The target was a beta-propeller repeat-containing protein from Flavobacteriaceae.

Target sequence: MKTQIKLLALLLICFSYSCSKDDDASDKEESVTDVYAVGYESDGTKNIAKTWKNGVATSLTNGANDANAASVHVVGEDVYVAGNENNVAVIWKNGIKTPLTDGSRPVFVFSVFVSGSDVYAAGMEVFPLSNGERYTARLWKNGVGITLNENKEHAWATSVYVHGNDVYVAGYEADPTTKKFVAKIWKNGMATALTNNLSGSTASAVFVSGTDVYVAGSDFIKGKSVAFIWKNGVATQLSNGTTDATATSVFVSNNNVYVAGSVNDPNQNRIPTLWKNNFPTKSFTKGIDPNANSVFVMDNDVYIGGSETKVATIWKNEQAIKLTDGTYKAQVNSVFVTKK

Starting binder sequence: MSFKELSREEKFEIFRIIRAVMKSIKRVDFYGHYFFKMYELKAEFGLEDDELMEKLIRDAFRILHEMLRGGQIDEKKFDKRFNKLVEKFLKLS

A model of the two together, with the target as the first chain:
Amino acid sequence: MKTQIKLLALLLICFSYSCSKDDDASDKEESVTDVYAVGYESDGTKNIAKTWKNGVATSLTNGANDANAASVHVVGEDVYVAGNENNVAVIWKNGIKTPLTDGSRPVFVFSVFVSGSDVYAAGMEVFPLSNGERYTARLWKNGVGITLNENKEHAWATSVYVHGNDVYVAGYEADPTTKKFVAKIWKNGMATALTNNLSGSTASAVFVSGTDVYVAGSDFIKGKSVAFIWKNGVATQLSNGTTDATATSVFVSNNNVYVAGSVNDPNQNRIPTLWKNNFPTKSFTKGIDPNANSVFVMDNDVYIGGSETKVATIWKNEQAIKLTDGTYKAQVNSVFVTKK
Amino acid sequence: MSFKELSREEKFEIFRIIRAVMKSIKRVDFYGHYFFKMYELKAEFGLEDDELMEKLIRDAFRILHEMLRGGQIDEKKFDKRFNKLVEKFLKLS
Repeated sequence: MKTQIKLLALLLICFSYSCSKDDDASDKEESVTDVYAVGYESDGTKNIAKTWKNGVATSLTNGANDANAASVHVVGEDVYVAGNENNVAVIWKNGIKTPLTDGSRPVFVFSVFVSGSDVYAAGMEVFPLSNGERYTARLWKNGVGITLNENKEHAWATSVYVHGNDVYVAGYEADPTTKKFVAKIWKNGMATALTNNLSGSTASAVFVSGTDVYVAGSDFIKGKSVAFIWKNGVATQLSNGTTDATATSVFVSNNNVYVAGSVNDPNQNRIPTLWKNNFPTKSFTKGIDPNANSVFVMDNDVYIGGSETKVATIWKNEQAIKLTDGTYKAQVNSVFVTKK
Repeated sequence: MSFKELSREEKFEIFRIIRAVMKSIKRVDFYGHYFFKMYELKAEFGLEDDELMEKLIRDAFRILHEMLRGGQIDEKKFDKRFNKLVEKFLKLS
């Protein structure tokens, strides 16, 4: 009885293995999609820097200090997260913390990018002057920081992207005459202004696709923040300018350009918005106080990270995936998707 | 014009506008909106070149940034922190 059952089980396994060209091909054709999100969740007292992998949470910090995870970049099995714990800019690599700063000055990190073995981060660090302070656009490479705004005006570095040997940083710098911020891109440390008006503009994100450089941001027109995308320095207006709007994240996939941000309704309520090829898609949020901070595209799947109703949320193809239970405020700041 | 030369009523109107703009900003993607509104405010009062007004805008921004990106300030703590900023700048002016 047991021997015949084992033989039948072995025959079924062998039969399945004999037909296994379809099983082997199916196994080889099946890829694994991993969805990473980073941000924070409050414990009621302190914000805890968090990662979510396929909805499973891991704390980067223990709640002794307020902390936030701003940006994630995944290379192979290595997960790099940039953020802050107190006044310290930090990189977590697979949960292991390395400080970028010594904690003596206010600093914020907005973006991390990994190219080969090189880890880049972009942010803002406050430096003292004899008469005040300067907000200074900073780029760290493997923990070594440089200043991007050499004309001594206030500046932010909001996003870093590396393509081949070229390092692109998006941000903004005050004009030395008007003192209003001008959206800029630094390529290997050389700044180019994205606007030629002096009414105010900012850049929030950069993405490079082949030879094309995309920047998402805002321009200030007739008393309103207006969402914009720049392609190789050529501006396209994304919002109609009747209400305040922003563009915060850009992703390019299969010749499609995706921009996440928001457009306020007439009552000044923020409405998270996805633009595809410069056109807004239908609303995808249903909760209270919604935000969209990050867009990532893998194949034809669009992932947006943010929050609604205090819940850290990923919208996959406009369908909400709740990462937290809503007891305490939580938020996704950055999404990264891998396919192996 | 300079911030010091403003009437007390004008100074309090500036503080009220700054507070309202800061409370309207719920996310880091609106940092540009803060500065755009501050550029309008400077122009309304003729303060484009005023160093004290510029310092006020930057000090208020640091509070806003701590609230939104550092996660250290809730809304109740914001009001207390902003009131201390008001007191500081009334004494400086």

Nothing here was measured; all structures and binding outcomes are computational predictions.

Computed binding for D29Q was essentially unaltered. The binder's loop aspartate had only grazed target T248, whereas the longer, neutral glutamine rested against target F110. The new contact brought no clear advantage, and the starting design remained the running best.

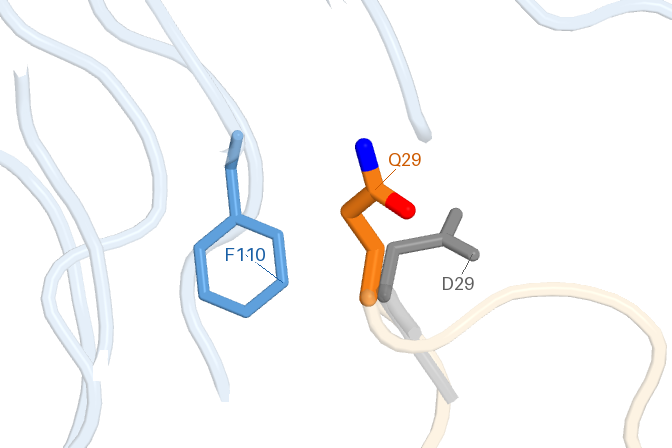
Binder mutation D29Q, with the old side chain in gray, the new one in orange and target F110 in blue. The close-ups each come from a single predicted structure, whose polar contacts are dashed; only those that persist from model to model count as bonds in the text.

Against the running best, the V28A variant won on predicted affinity. Valine in this binder loop had made no consistent contact, but alanine settled against target F108 and F110, and binder D29 now also reached target F110. The smaller side chain probably let the loop sit closer to these aromatic rings. V28A was carried forward.

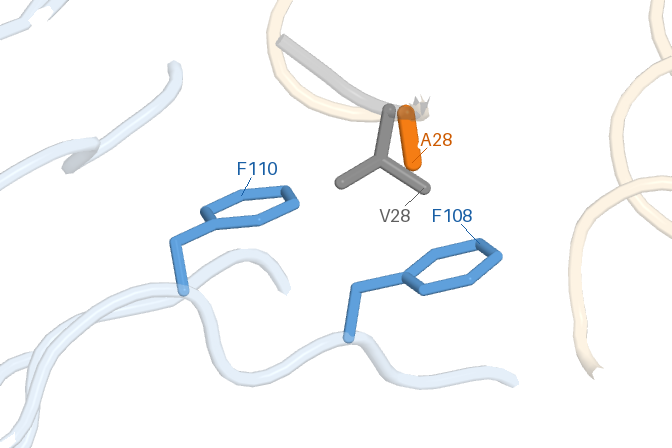
Binder mutation V28A beside target F108 and F110.

The predicted effect of R27Q + L68Y on binding was strongly unfavorable. Binder loop residue R27 had hydrogen-bonded to the side chain and backbone of target N293, while L68, in the binder's third helix, had brushed target F108. The variant could not be placed reliably and was dropped. Lost hydrogen bonds or crowding by tyrosine could have been responsible.

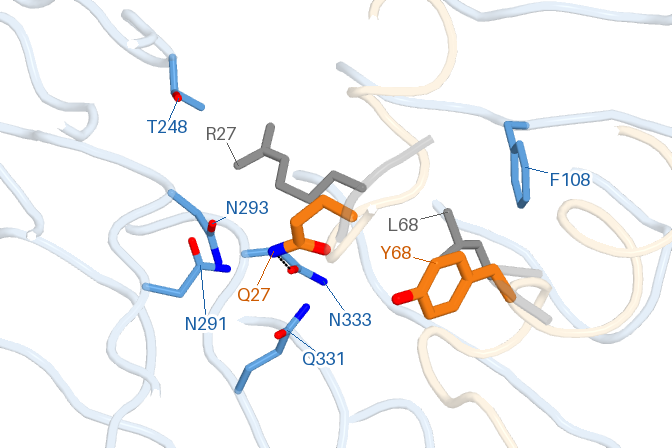
Binder mutations R27Q + L68Y with target residues including F108, N291 and N293.

For K37R + G70M, the prediction was weakened binding relative to the running best. Arginine in the binder's second helix preserved the hydrogen bond to target G223 and the salt bridge with target D244. Methionine in the third helix kept a backbone hydrogen bond to target N47 and added contact with target D66. These contacts did not explain the loss, and neither mutation was kept.

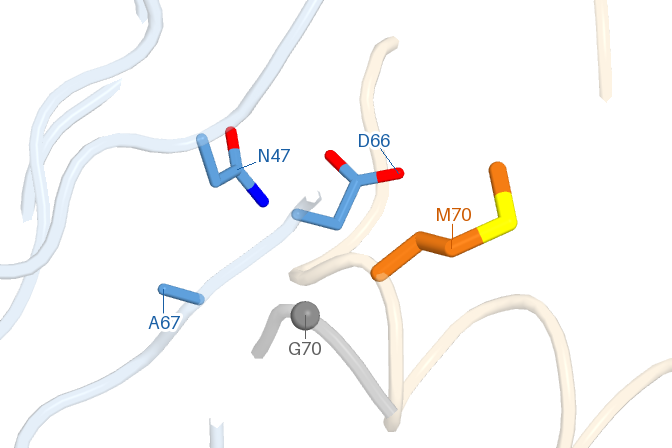
Binder mutation G70M near target N47, D66 and A67.

Computed binding for R69Q was weaker. Arginine in the binder's third helix had lain along target N86 and N87, hydrogen-bonding to the latter. Glutamine instead met target F108 and bonded to the backbone of target V107. The shorter side chain apparently could not reach the asparagine pair, so arginine stayed.

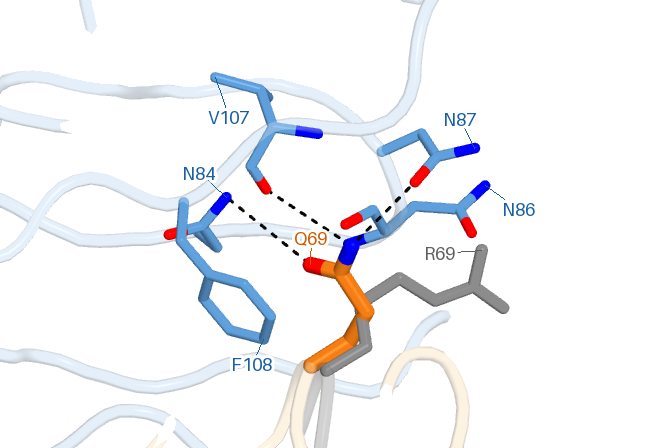
Binder mutation R69Q with target N86, N87, V107 and F108.

Against the running best, the F30L variant roughly tied on predicted affinity. Both side chains at this binder loop position leaned on target T248, suggesting that the contact did not require an aromatic ring. Phenylalanine was retained.

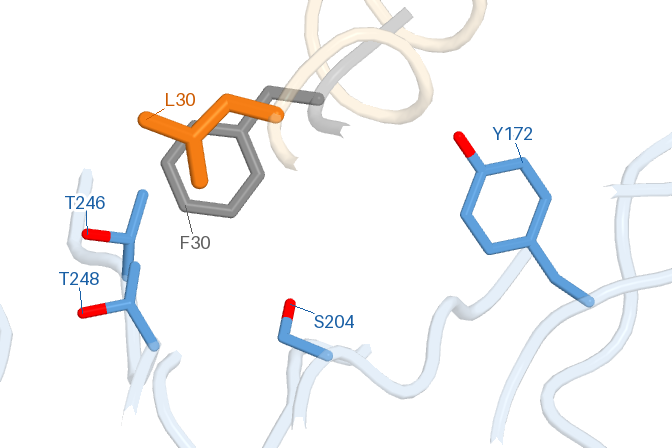
Binder mutation F30L among target Y172, S204, T246 and T248.

The modelled effect of A28D on binding was severely unfavorable. The binder's alanine had fitted against target F108 and F110, and with aspartate no dependable bound arrangement emerged. Burying a carboxylate against two nonpolar rings would be costly, which plausibly accounted for the result. Alanine stayed.

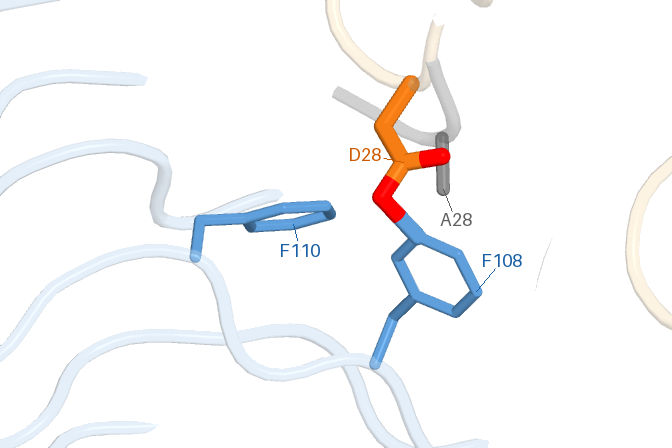
Binder mutation A28D beside target F108 and F110.

For Q72K, predicted binding was greatly weakened relative to the running best. The binder's loop glutamine had contacted target Y40, N47 and K329, with a hydrogen bond to N47. Lysine only skimmed target N47, perhaps because its positive charge was repelled by target K329. The mutation was discarded.

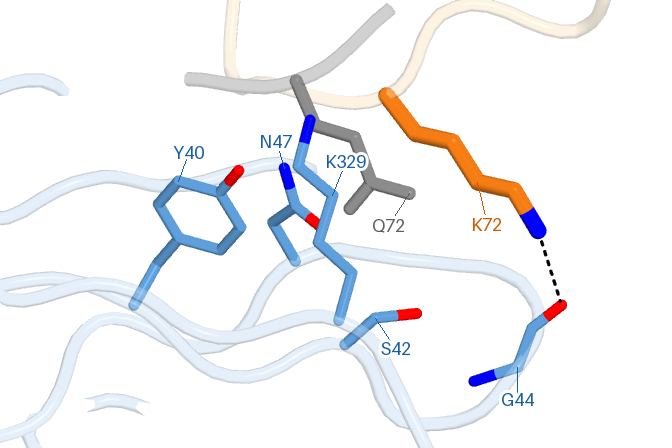
Binder mutation Q72K near target Y40, N47 and K329.

Computed binding for F30M + F61Y was about the same as before. Methionine in the binder loop gave up packing against target T248, while tyrosine in the third helix kept contact with target Y135 and added target W156. The effects may have cancelled, or both may have been small. The running best stood.

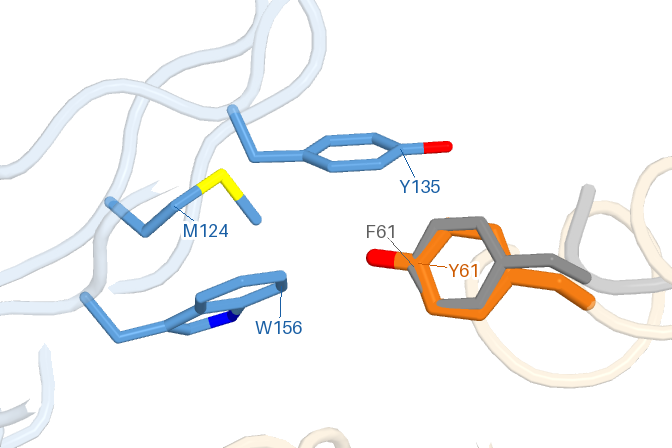
Binder mutation F61Y with target M124, Y135 and W156.

Against the running best, the F35I + R69N variant lost on predicted affinity. Isoleucine in the binder's second helix still touched target F181, but asparagine left target N86 and N87 for N84 and F108. This echoed the shortening in R69Q, although removing the aromatic ring at binder position 35 could also have mattered. Neither was kept.

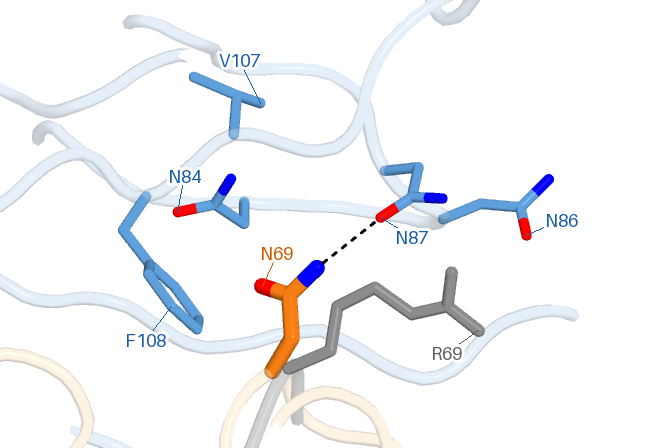
Binder mutation R69N with target N84, N86, N87 and F108.

The predicted effect of Y31F + Y39L on binding was favorable. Both lay in the binder's second helix. Phenylalanine preserved the packing against target F108 and W156 and the backbone hydrogen bond to target Y172. Leucine lodged against target K180, where tyrosine had made only glancing contact. Removing a hydroxyl from an aromatic patch may have helped, as may the leucine's fit. Both were carried forward.

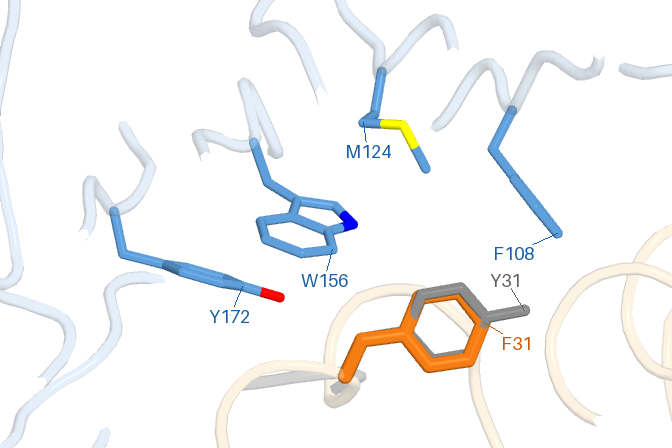
Binder mutation Y31F among target F108, M124, W156 and Y172.

For F31I + R69K, the prediction was sharply weakened binding relative to the running best. The binder's isoleucine kept target W156 but lost target F108 and the backbone bond to target Y172. Lysine still hydrogen-bonded to target N87 but no longer lay along the asparagine pair. A short, branched side chain probably spanned the aromatic patch poorly, though either mutation could have contributed. Both were dropped.

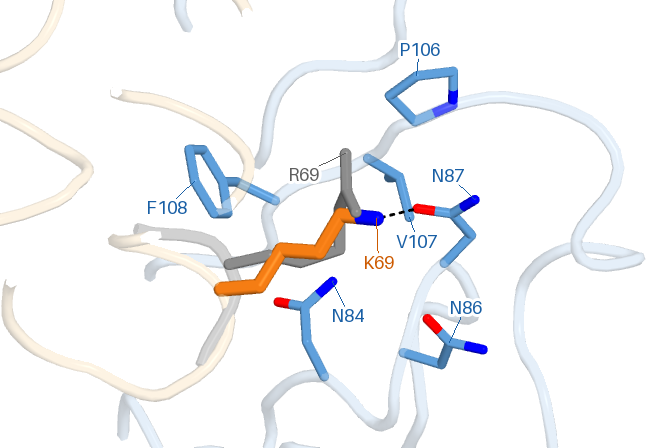
Binder mutation R69K near target N86, N87 and F108.

Computed binding for K37Y + Q72G was tighter. Tyrosine in the binder's second helix hydrogen-bonded to target D244, replacing lysine's bond to the backbone of target G223, and binder H33 gained a bond to target S225. Glycine surrendered glutamine's hydrogen bonds to target Y40 and K329. The new bonds may have outweighed that loss, or glycine may have eased the loop's conformation. The pair became part of the running best.

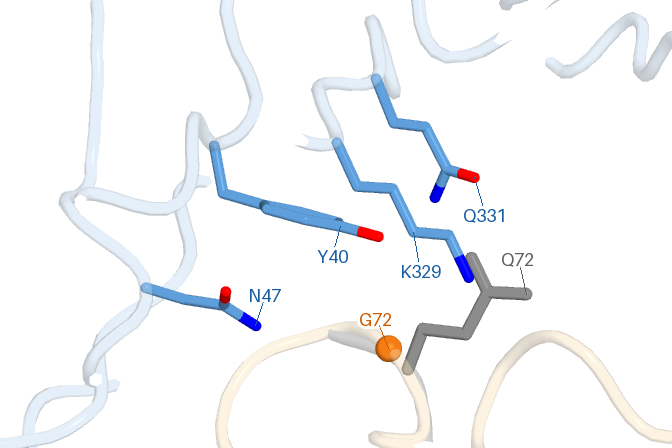
Binder mutation Q72G with target Y40, N47, K329 and Q331.

Against the running best, the L39G + H65M variant won on predicted affinity. Glycine in the binder's second helix lost contact with target K180. In the third helix, histidine had touched target P106 and F108, whereas methionine lay against target F108 and Y135. A flexible, nonpolar side chain plausibly suited those rings, but its effect was not separated from the glycine's. Both were carried forward.

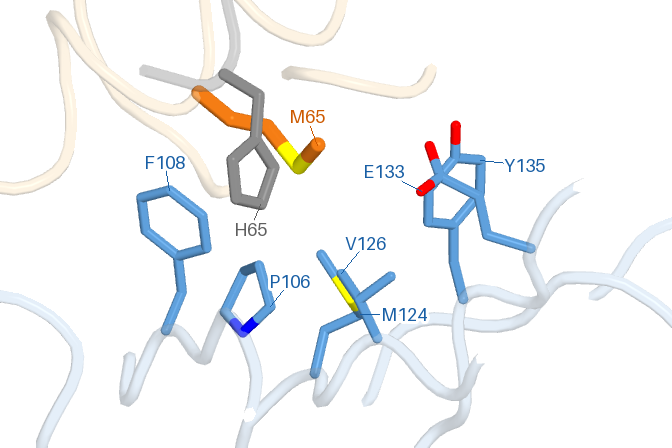
Binder mutation H65M beside target P106, F108 and Y135.

The modelled effect of R69M on binding was close to null. Methionine lost the binder arginine's hydrogen bond to target N87 but packed against target N86, N87 and F108. Together with the earlier variants, this suggested that reaching and packing against the asparagines mattered more than charge. Arginine was retained.

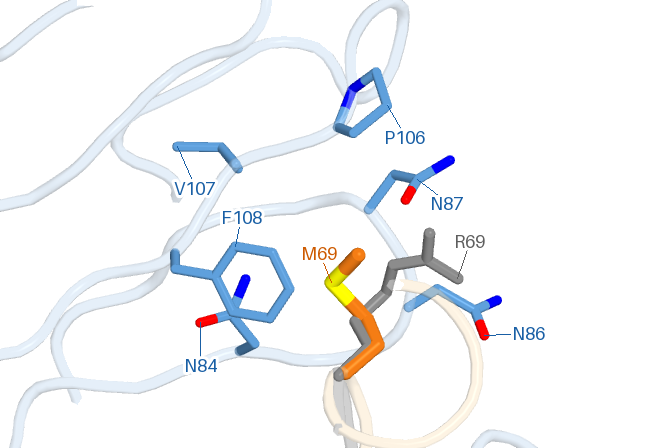
Binder mutation R69M with target N86, N87 and F108.

For K26A + R58K, predicted binding was essentially unchanged relative to the running best. Alanine in the binder loop removed both a salt bridge with target D289 and a close approach to the like-charged target R270, effects that may have offset each other. Binder position 58, in the third helix, made no lasting contact with either side chain. Neither mutation was adopted.

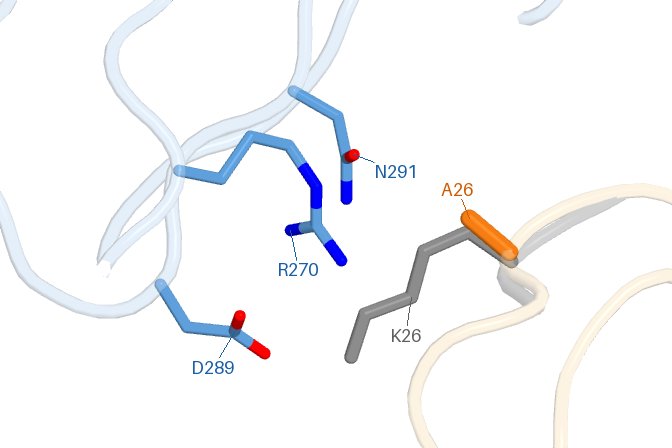
Binder mutation K26A near target R270, D289 and N291.

The overall best design carried V28A + Y31F + K37Y + Y39G + H65M + Q72G. It was predicted to bind far better than the start, with a confidently modelled interface.

Final binder sequence: MSFKELSREEKFEIFRIIRAVMKSIKRADFFGHYFFYMGELKAEFGLEDDELMEKLIRDAFRILMEMLRGGGIDEKKFDKRFNKLVEKFLKLS

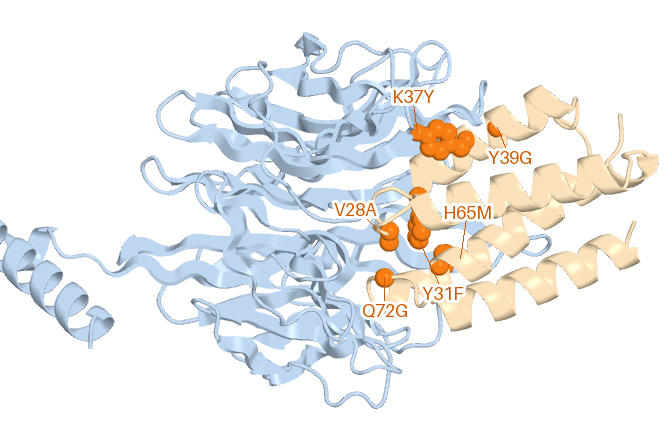
The final complex, with the target in pale blue, the binder in pale orange and side chains that differ from the start as orange spheres.

The predictions favored a binder that covered the target's aromatic residues F108, F110, Y135 and W156 with nonpolar side chains of suitable size. On the binder, that meant a small alanine at 28, the clearest individual gain, along with phenylalanine at 31 and methionine at 65, each introduced within a pair. Binder F35 and F61 added to this aromatic packing, and binder F36 reached target F220.

Around that core, the favored design made polar contacts from binder R27 to target N293, binder H33 to target S218 and S225, binder Y37 to target D244, and binder R62 to target E133. Binder position 69 did best with a long arginine or methionine reaching target N86 and N87, while binder glycines 70 and 72 bonded to target N47 through their backbones. Binder positions 26, 29, 30 and 58 tolerated the substitutions tried, and 39 needed no side chain.

The predictions argued most directly against aspartate at binder position 28, lysine at 72 and glutamine at 69. R27Q + L68Y, F31I + R69K, K37R + G70M and F35I + R69N were also disfavored, the first two heavily, although those losses could be assigned only to the pairs.